Editing a minibinder against a bacterial HU protein

The target is a bacterial HU family DNA-binding protein: MNKLDLVSRLARESGIRREEVQTVLNGALELIMEELSTGGRVELRGFGIFTAEERKARPARNPRTGEEVWLPQRRVAAFKAAERLKSLMDNPSTQRQGG

The starting binder is: MSDREARRQLLSIIIEAIDIFAEGIETGDYEKAFRQLEDRRRDIEEVARRASPARAKYIRTARLLLRMLDRILERRAS

Co-folded model of the target and the binder:
């Protein structure tokens, strides 16, 4: 399922215009991306926490060519699932709530 | 109000609106959810009055989100 599939499903199920659903989804994702780009975090209760984490620069090796390359210091996005999401994944017949 | 502060307030309002919506679905108390979402709409408008024009896109996103949640609740309540 990609973003366009999600937009189409939400529009059908809600009866809201596809363009409006897409505007909301894109805008929410942009807000999250901007917060993470500044080193912040975004917590969505019952879903999980997005964080920005630093990764050290390090040497690495291309497994296909054997060539050693340098991975620069970088910031990465990380996600930690909330307990409710973990419970849903472990036992999908319980804790199910419609949205 | 700084742009960073406005962004964080809008994110908080959006998250609260999603929580209100989810509780309304779970409990079936749609009237409470409608009332609480209206409070969040007023919060958005207060941010809109104080934020710079650079945040107009995020203000529009928040307004549309609240309308979308309200419409979904209306369909469930009927």
């Amino acid at each position: 399922m990609n973003k366009l599939d999600l937009v189409s499903r939400l529009a059908r199920e809600s009866g809201i215009r596809r363009e409006e659903v897409q505007t909301v989804l894109n805008g929410a994702l942009e807000l999250i991306m901007e917060e993470l780009s500044t080193g912040g975090r975004v917590e969505l209760r019952g879903f999980g926490i997005f964080t920005a984490e630093e990764r050290k620069a390090r040497p690495a090796r291309n497994p296909r060519t054997g060539e050693e390359v340098w991975l620069p210091q970088r910031r990465v996005a990380a996600f930690k699932a909330a307990e409710r999401l973990k419970s849903l994944m472990d036992n999908p017949s319980t804790q199910r709530q419609g949205g | 109000m700084s742009d960073r502060e406005a962004r964080r307030q809008l994110l908080s309002i959006i998250i609260e609106a999603i929580d209100i919506f989810a509780e309304g679905i779970e409990t079936g108390d749609y009237e409470k959810a409608f009332r609480q979402l209206e409070d969040r709409r007023r919060d958005i408008e207060e941010v809109a009055r104080r934020a710079s024009p650079a945040r107009a896109k995020y203000i529009r996103t928040a307004r549309l989100l609240l309308r979308m949640l309200d419409r979904i609740l209306e369909r469930r309540a009927s």

All structures here are computed, not measured, as is every judgment of whether an edit raises, lowers or preserves binding.

After R7E, I72Q and R75L, the binder is predicted to bind much as before. In its first helix, Arg7 forms salt bridges with the target's Glu34 and Glu35, whereas Glu7 touches target Leu31 and brings a like charge close to Glu34. In the third helix, Gln72 takes over from Arg75 in hydrogen bonding to the backbone of target Ser14. Binder Arg55 loses its bridge to Glu34, while Arg4 and Leu11 gain contacts, so the changes may cancel. The reference, meaning the best design so far, remains the starting binder.

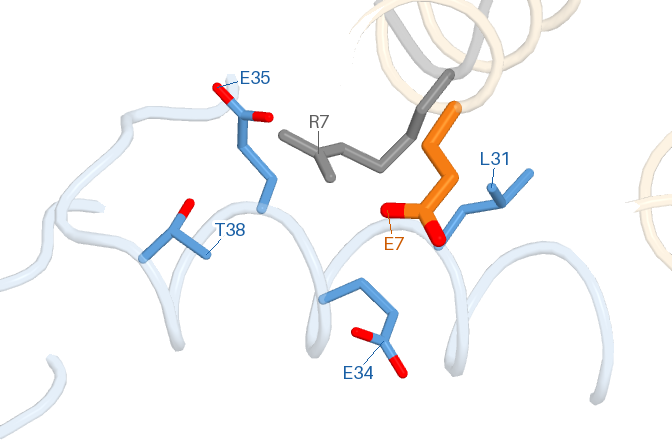
R7E is shown with target Leu31, Glu34, Glu35 and Thr38; in close-ups the old side chain is gray, the new one orange and the target's residues blue. Only one of the repeated predictions is pictured each time, with dashes for its possible hydrogen bonds; the text counts only contacts that most of the models share.

For K57R, the predicted consequence is that binding holds. Lysine and arginine are both long and positively charged, and from this spot in the binder's third helix either forms a salt bridge with target Glu30. The reference keeps Lys57.

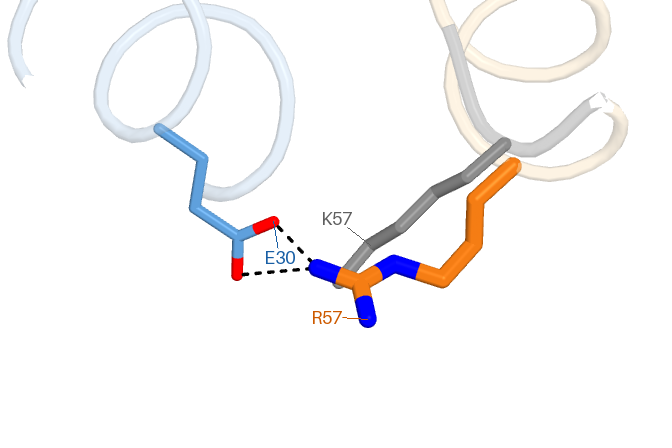
K57R is shown with target Glu30.

Per the model, the pair I14R and Y58M probably impairs recognition of the target. Binder Tyr58 lies against target Leu31 and Glu34 and hydrogen bonds to the latter, which methionine cannot do in the same way. Binder Ile14 only grazes Leu31, but arginine would bring a charge near that nonpolar side chain. Either edit could be responsible, and the mutant has no reliable predicted placement from which to read new contacts.

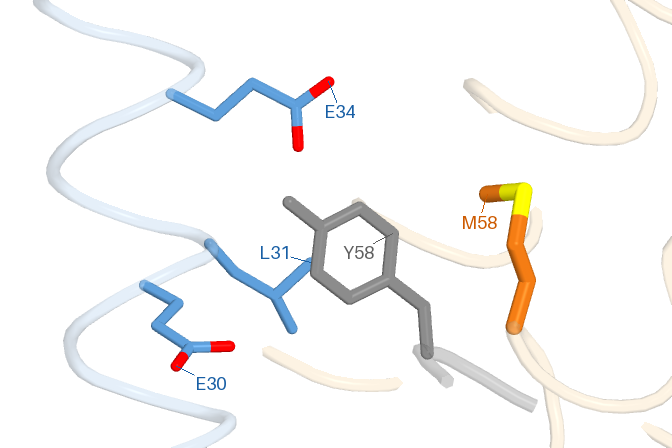
Y58M is shown with target Glu30, Leu31 and Glu34.

Against the reference, the predicted outcome for R7Y, L65D and R71I is a loss. The binder gives up the salt bridges from Arg7 to target Glu34 and Glu35, and from Arg71 to target Glu20. Aspartate also puts a charge where Leu65 meets target Val24, and burying an unpaired charge is usually costly. The docking is uncertain, so these remain possible explanations.

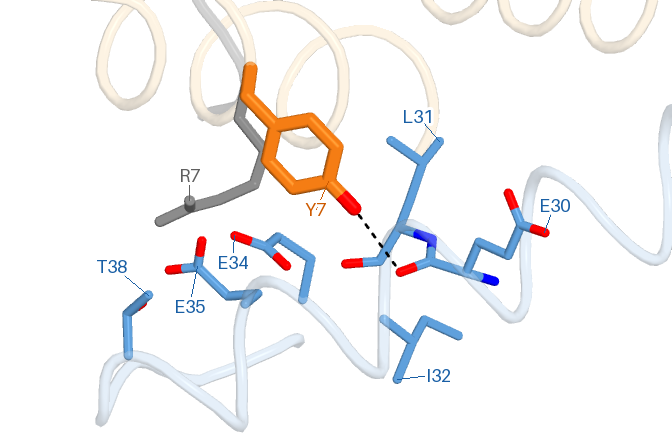
R7Y is shown with target Glu30, Leu31, Ile32, Glu34, Glu35 and Thr38.

With R7F, D19L and R67K, the binder is expected to bind more loosely. Phenylalanine cannot replace the charge pairing of binder Arg7, and leucine removes the acidic group of binder Asp19, which sits just within reach of target Arg45. Lys67 could in principle keep the bridge that Arg67 makes to target Glu20, but the complex is too uncertain to tell.

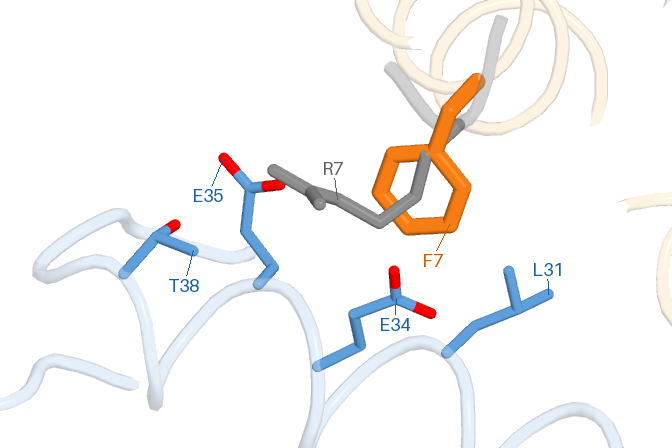
R7F is shown with target Leu31, Glu34, Glu35 and Thr38.

The next mutant carries D19E, R55E and L65E, and its predicted binding worsens. D19E keeps the negative charge near target Arg45. R55E, however, reverses the charge of a binder loop residue that pairs with target Glu34, and L65E places an acid by target Val24. Those two seem the likelier causes, though no dependable arrangement emerges to confirm it.

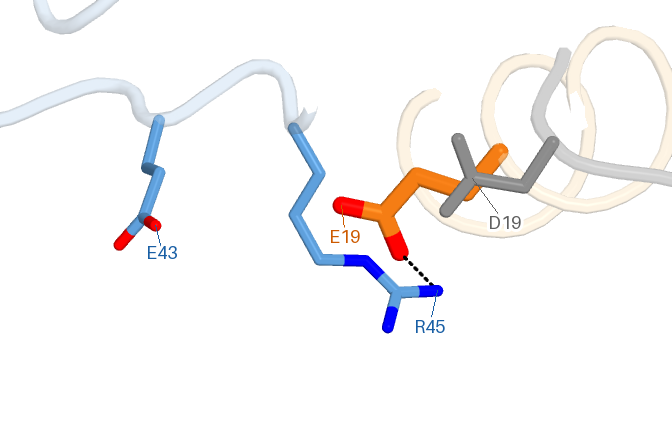
D19E is shown with target Glu43 and Arg45.

Together, L11R, Y58L and T61H are predicted to weaken recognition of the target. Binder Leu11 and Tyr58 both rest on target Leu31, and the edits make the first charged and strip the second of its hydrogen-bonding group. Binder Thr61 faces target Gly27, where close approach to the backbone may leave little room for a histidine ring. The model cannot place this mutant with any certainty.

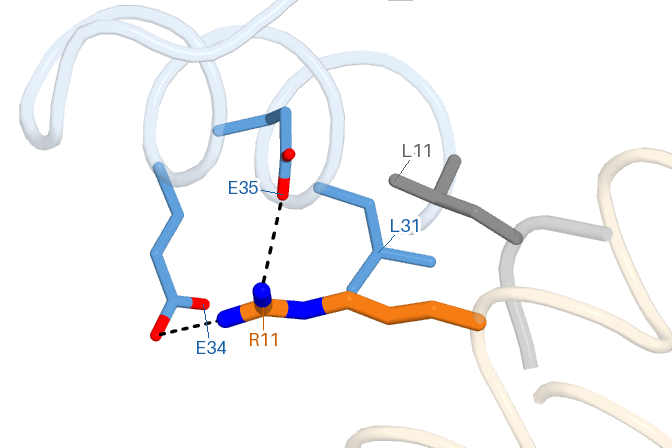
L11R is shown with target Leu31, Glu34 and Glu35.

For T61A, the computed outcome relative to the reference is a gain. Where binder Thr61 touches target Gly27, the smaller Ala61 touches target Thr23. The improvement comes even though binder Tyr58 loses its hydrogen bond to Glu34. A lone methyl group plausibly lets the third helix settle more comfortably against the target's helix. This mutant becomes the reference.

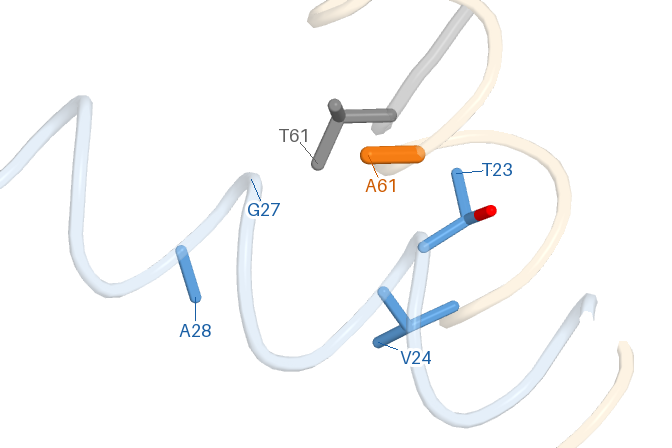
T61A is shown with target Thr23, Val24, Gly27 and Ala28.

After L11I and R55E, the binder is predicted to bind far more loosely. Isoleucine is as nonpolar as leucine but branches nearer the backbone, so it may fit poorly where binder Leu11 meets target Leu31 and Glu35. Glu55 again puts a like charge in place of the salt bridge to target Glu34. With no trustworthy structure and neither edit tested alone, the blame cannot be divided.

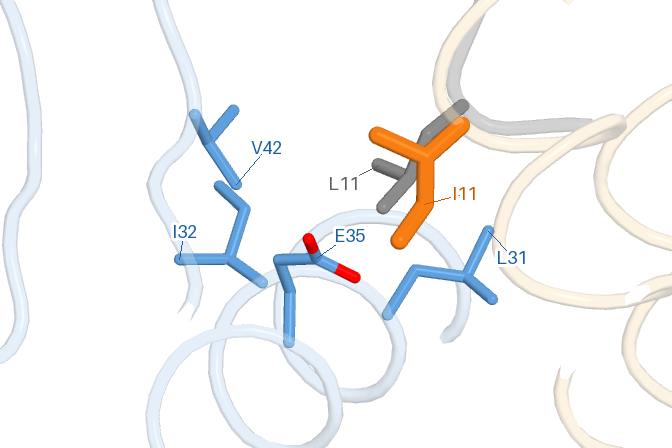
L11I is shown with target Leu31, Ile32, Glu35 and Val42.

For R7K, Y58R and R75S, the prediction is that binding worsens. In the reference, binder Arg7 bridges to target Glu34 and Glu35 and hydrogen bonds to Thr38, while Tyr58 covers target Glu30 and Leu31. Binder Arg75 reaches the backbone of target Glu13. The mutant's contacts are unresolved, but Arg58 may be a poor substitute for a ring over Leu31, and Ser75 is probably too short to span the gap.

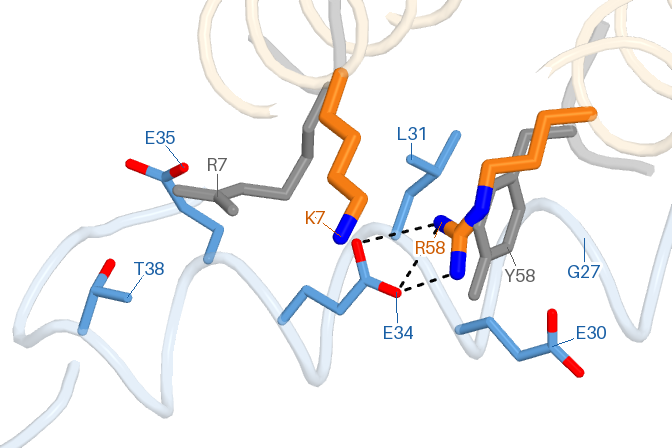
R7K and Y58R are shown with target Gly27, Glu30, Leu31, Glu34, Glu35 and Thr38.

Per the model, the combination of D19Y, L64K and R71M probably impairs recognition severely. Tyrosine removes the salt bridge that binder Asp19 now makes with target Arg45. Lysine puts a charge where binder Leu64 nestles against target Glu20, Thr23 and Val24, and methionine replaces Arg71 beside target Ser14. Lost charge pairing and disturbed packing could both matter, but the mutant finds no convincing position on the target.

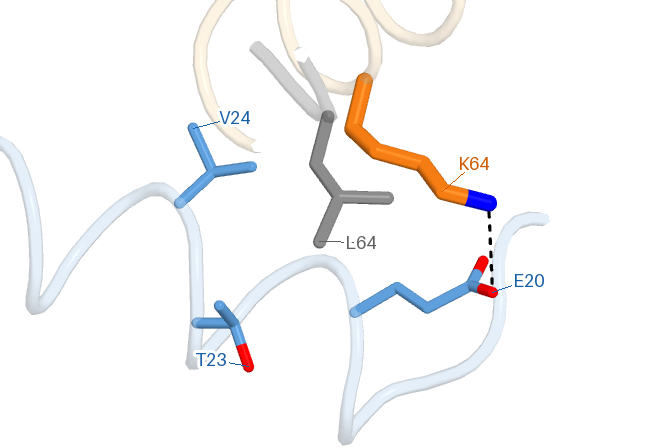
L64K is shown with target Glu20, Thr23 and Val24.

Compared with the reference, L65A is a predicted loss. Binder Leu65 touches target Val24, and with alanine there the docking becomes uncertain. Because this edit stands alone, it suggests that the larger side chain helps in this version of the binder, perhaps by filling space beside the valine.

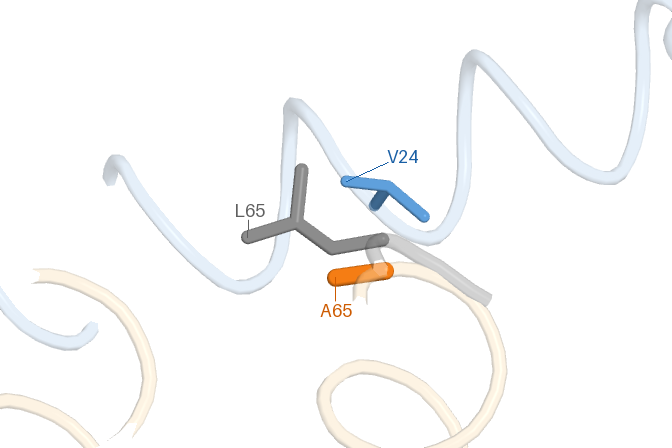
L65A is shown with target Val24.

With K57R and A61S, the binder is expected to bind less tightly, and its placement is again unclear. K57R alone made little difference earlier and preserved the bridge to target Glu30, so suspicion falls on Ser61. It adds a hydroxyl where binder Ala61 meets target Thr23. Threonine also fares worse than alanine here, which suggests a preference for a small, nonpolar side chain.

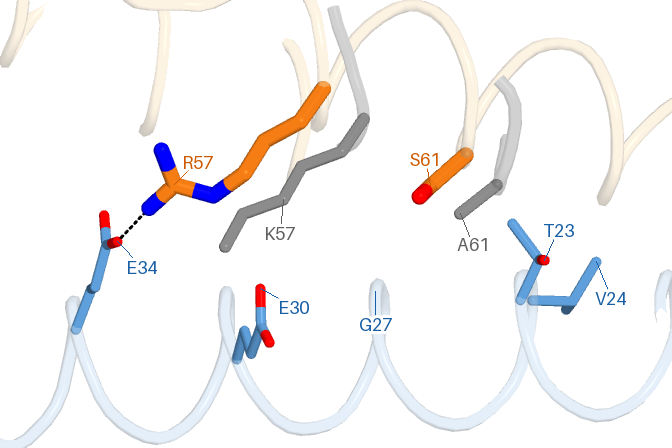
A61S and K57R are shown with target Thr23, Val24, Gly27, Glu30 and Glu34.

The next mutant combines S12A, K57R and Y58H, and its predicted binding improves. Binder His58 keeps tyrosine's contact with target Leu31, touches Gly27 and hydrogen bonds to Glu30, with which Arg57 also forms a salt bridge. Position 12 makes no lasting contact as either serine or alanine. A compact polar ring seems well suited to this boundary between nonpolar and acidic surface, although alanine may also help by favoring the binder's helix. All three edits enter the reference.

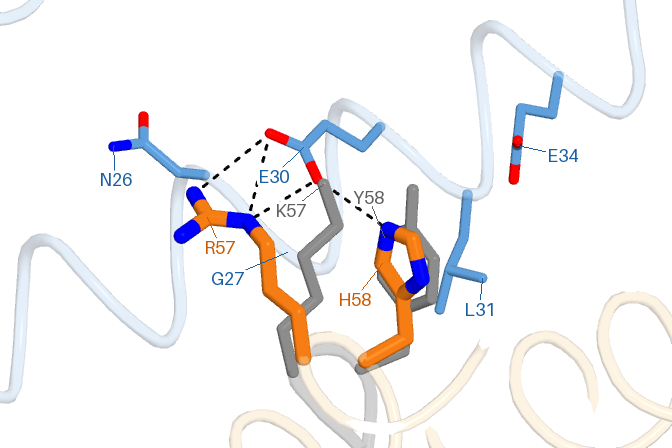
Y58H and K57R are shown with target Asn26, Gly27, Glu30, Leu31 and Glu34.

According to the model, the set R7S, I44T and R55K probably enhances recognition of the target. Binder Ser7 trades arginine's salt bridge to target Glu35 for a hydrogen bond to Glu34, while Lys55 preserves the loop's bridge to Glu34. Position 44, in the binder's second helix, stays out of steady contact. Binder Arg4 now touches target Thr38 and Ile14 touches target Ala28, though Ala61 loses Thr23. The shorter residue at position 7 may let the first helix sit closer, but no edit is isolated. All three are carried forward.

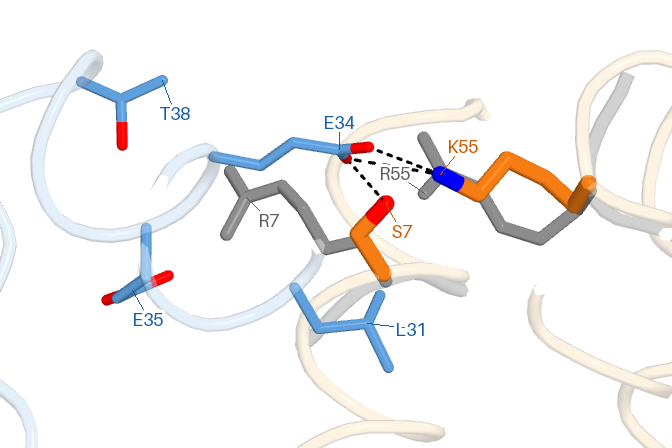
R7S and R55K are shown with target Leu31, Glu34, Glu35 and Thr38.

Set against the reference, I18G, D19S and L64H give a predicted loss. Binder Leu64 spans target Glu20, Thr23 and Val24, whereas His64 retains only Thr23. Ser19 loses the faint contact of Asp19 with target Arg45. Position 18 has no steady contact either way, but glycine tends to destabilize a helix. The reduced packing at position 64 is the most visible possible cause.

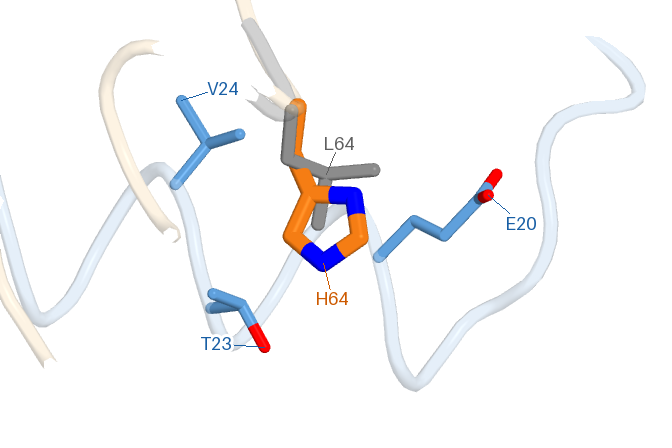
L64H is shown with target Glu20, Thr23 and Val24.

After L65A and L66P, the binder is predicted to bind tighter. Binder Ala65 still touches target Val24, and position 66 has no steady contact before or after. Binder Arg60 gains a salt bridge to target Glu19 and a hydrogen bond to Thr23, while approaching the like-charged Arg17, and binder Leu11, His58 and Met68 each lose some contact. L65A alone was unfavorable in an earlier reference, so either the proline or the intervening edits may change its effect. Proline often bends a helix and might reposition this one, but the contacts do not establish that. Both edits are kept.

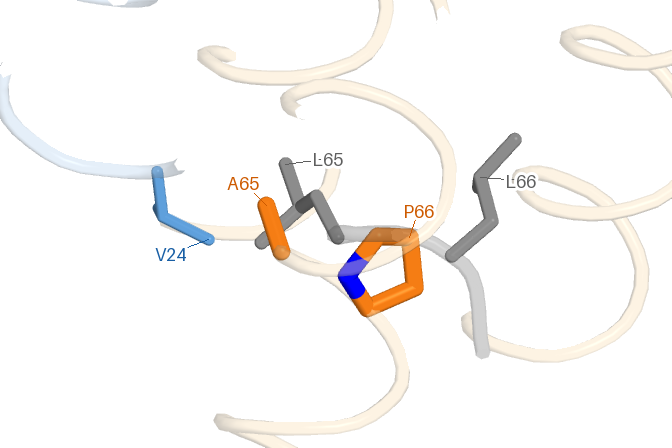
L65A and L66P are shown with target Val24.

This mutant is the best design overall, with a confidently modelled interface and far better predicted binding than the start. It carries R7S, S12A, I44T, R55K, K57R, Y58H, T61A, L65A and L66P: MSDREASRQLLAIIIEAIDIFAEGIETGDYEKAFRQLEDRRRDTEEVARRASPAKARHIRAARLAPRMLDRILERRAS

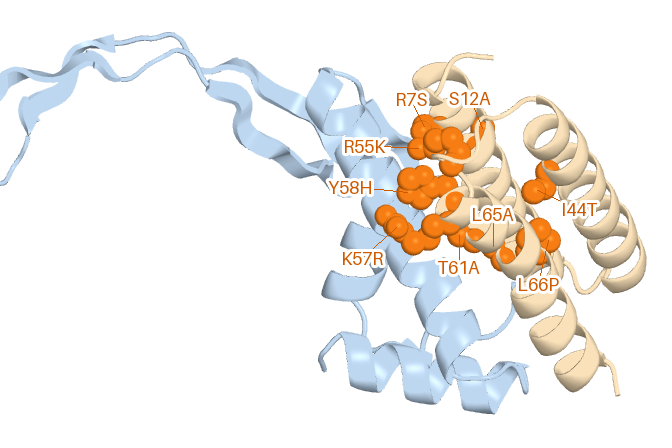
The whole final complex is shown with the target pale blue, the binder pale orange and the side chains that differ from the start as orange spheres.

The predictions favor a nonpolar center supplied by the binder's first and third helices. Leu11 covers target Leu31, Ile32 and Val42, with Ile14 on target Ala28 and Ile15 on target Leu44. Binder Leu64 and Ala65 meet target Val24, and Met68 meets target Ile16 and Val21. The clearest single lesson is alanine at binder position 61, facing target Thr23 and Gly27.

Around this center, the favored design answers the target's acids with positive or hydrogen-bonding side chains: Arg57 and His58 for Glu30, Lys55 and Ser7 for Glu34, Arg8 for Glu35, and Arg60 for Glu19. Binder Asp19 lies by target Arg45, and Arg75 reaches the backbone of target Arg12 and Glu13.

The predictions disfavor larger or polar residues at binder position 61, charges at 11, 64 and 65, an acid at 55, aromatic rings at 7, and replacement of Leu11, Leu64 or Asp19. Most of these warnings come from combined edits and are therefore tentative. Alanine at 65 is favored only in the later design that also carries Pro66.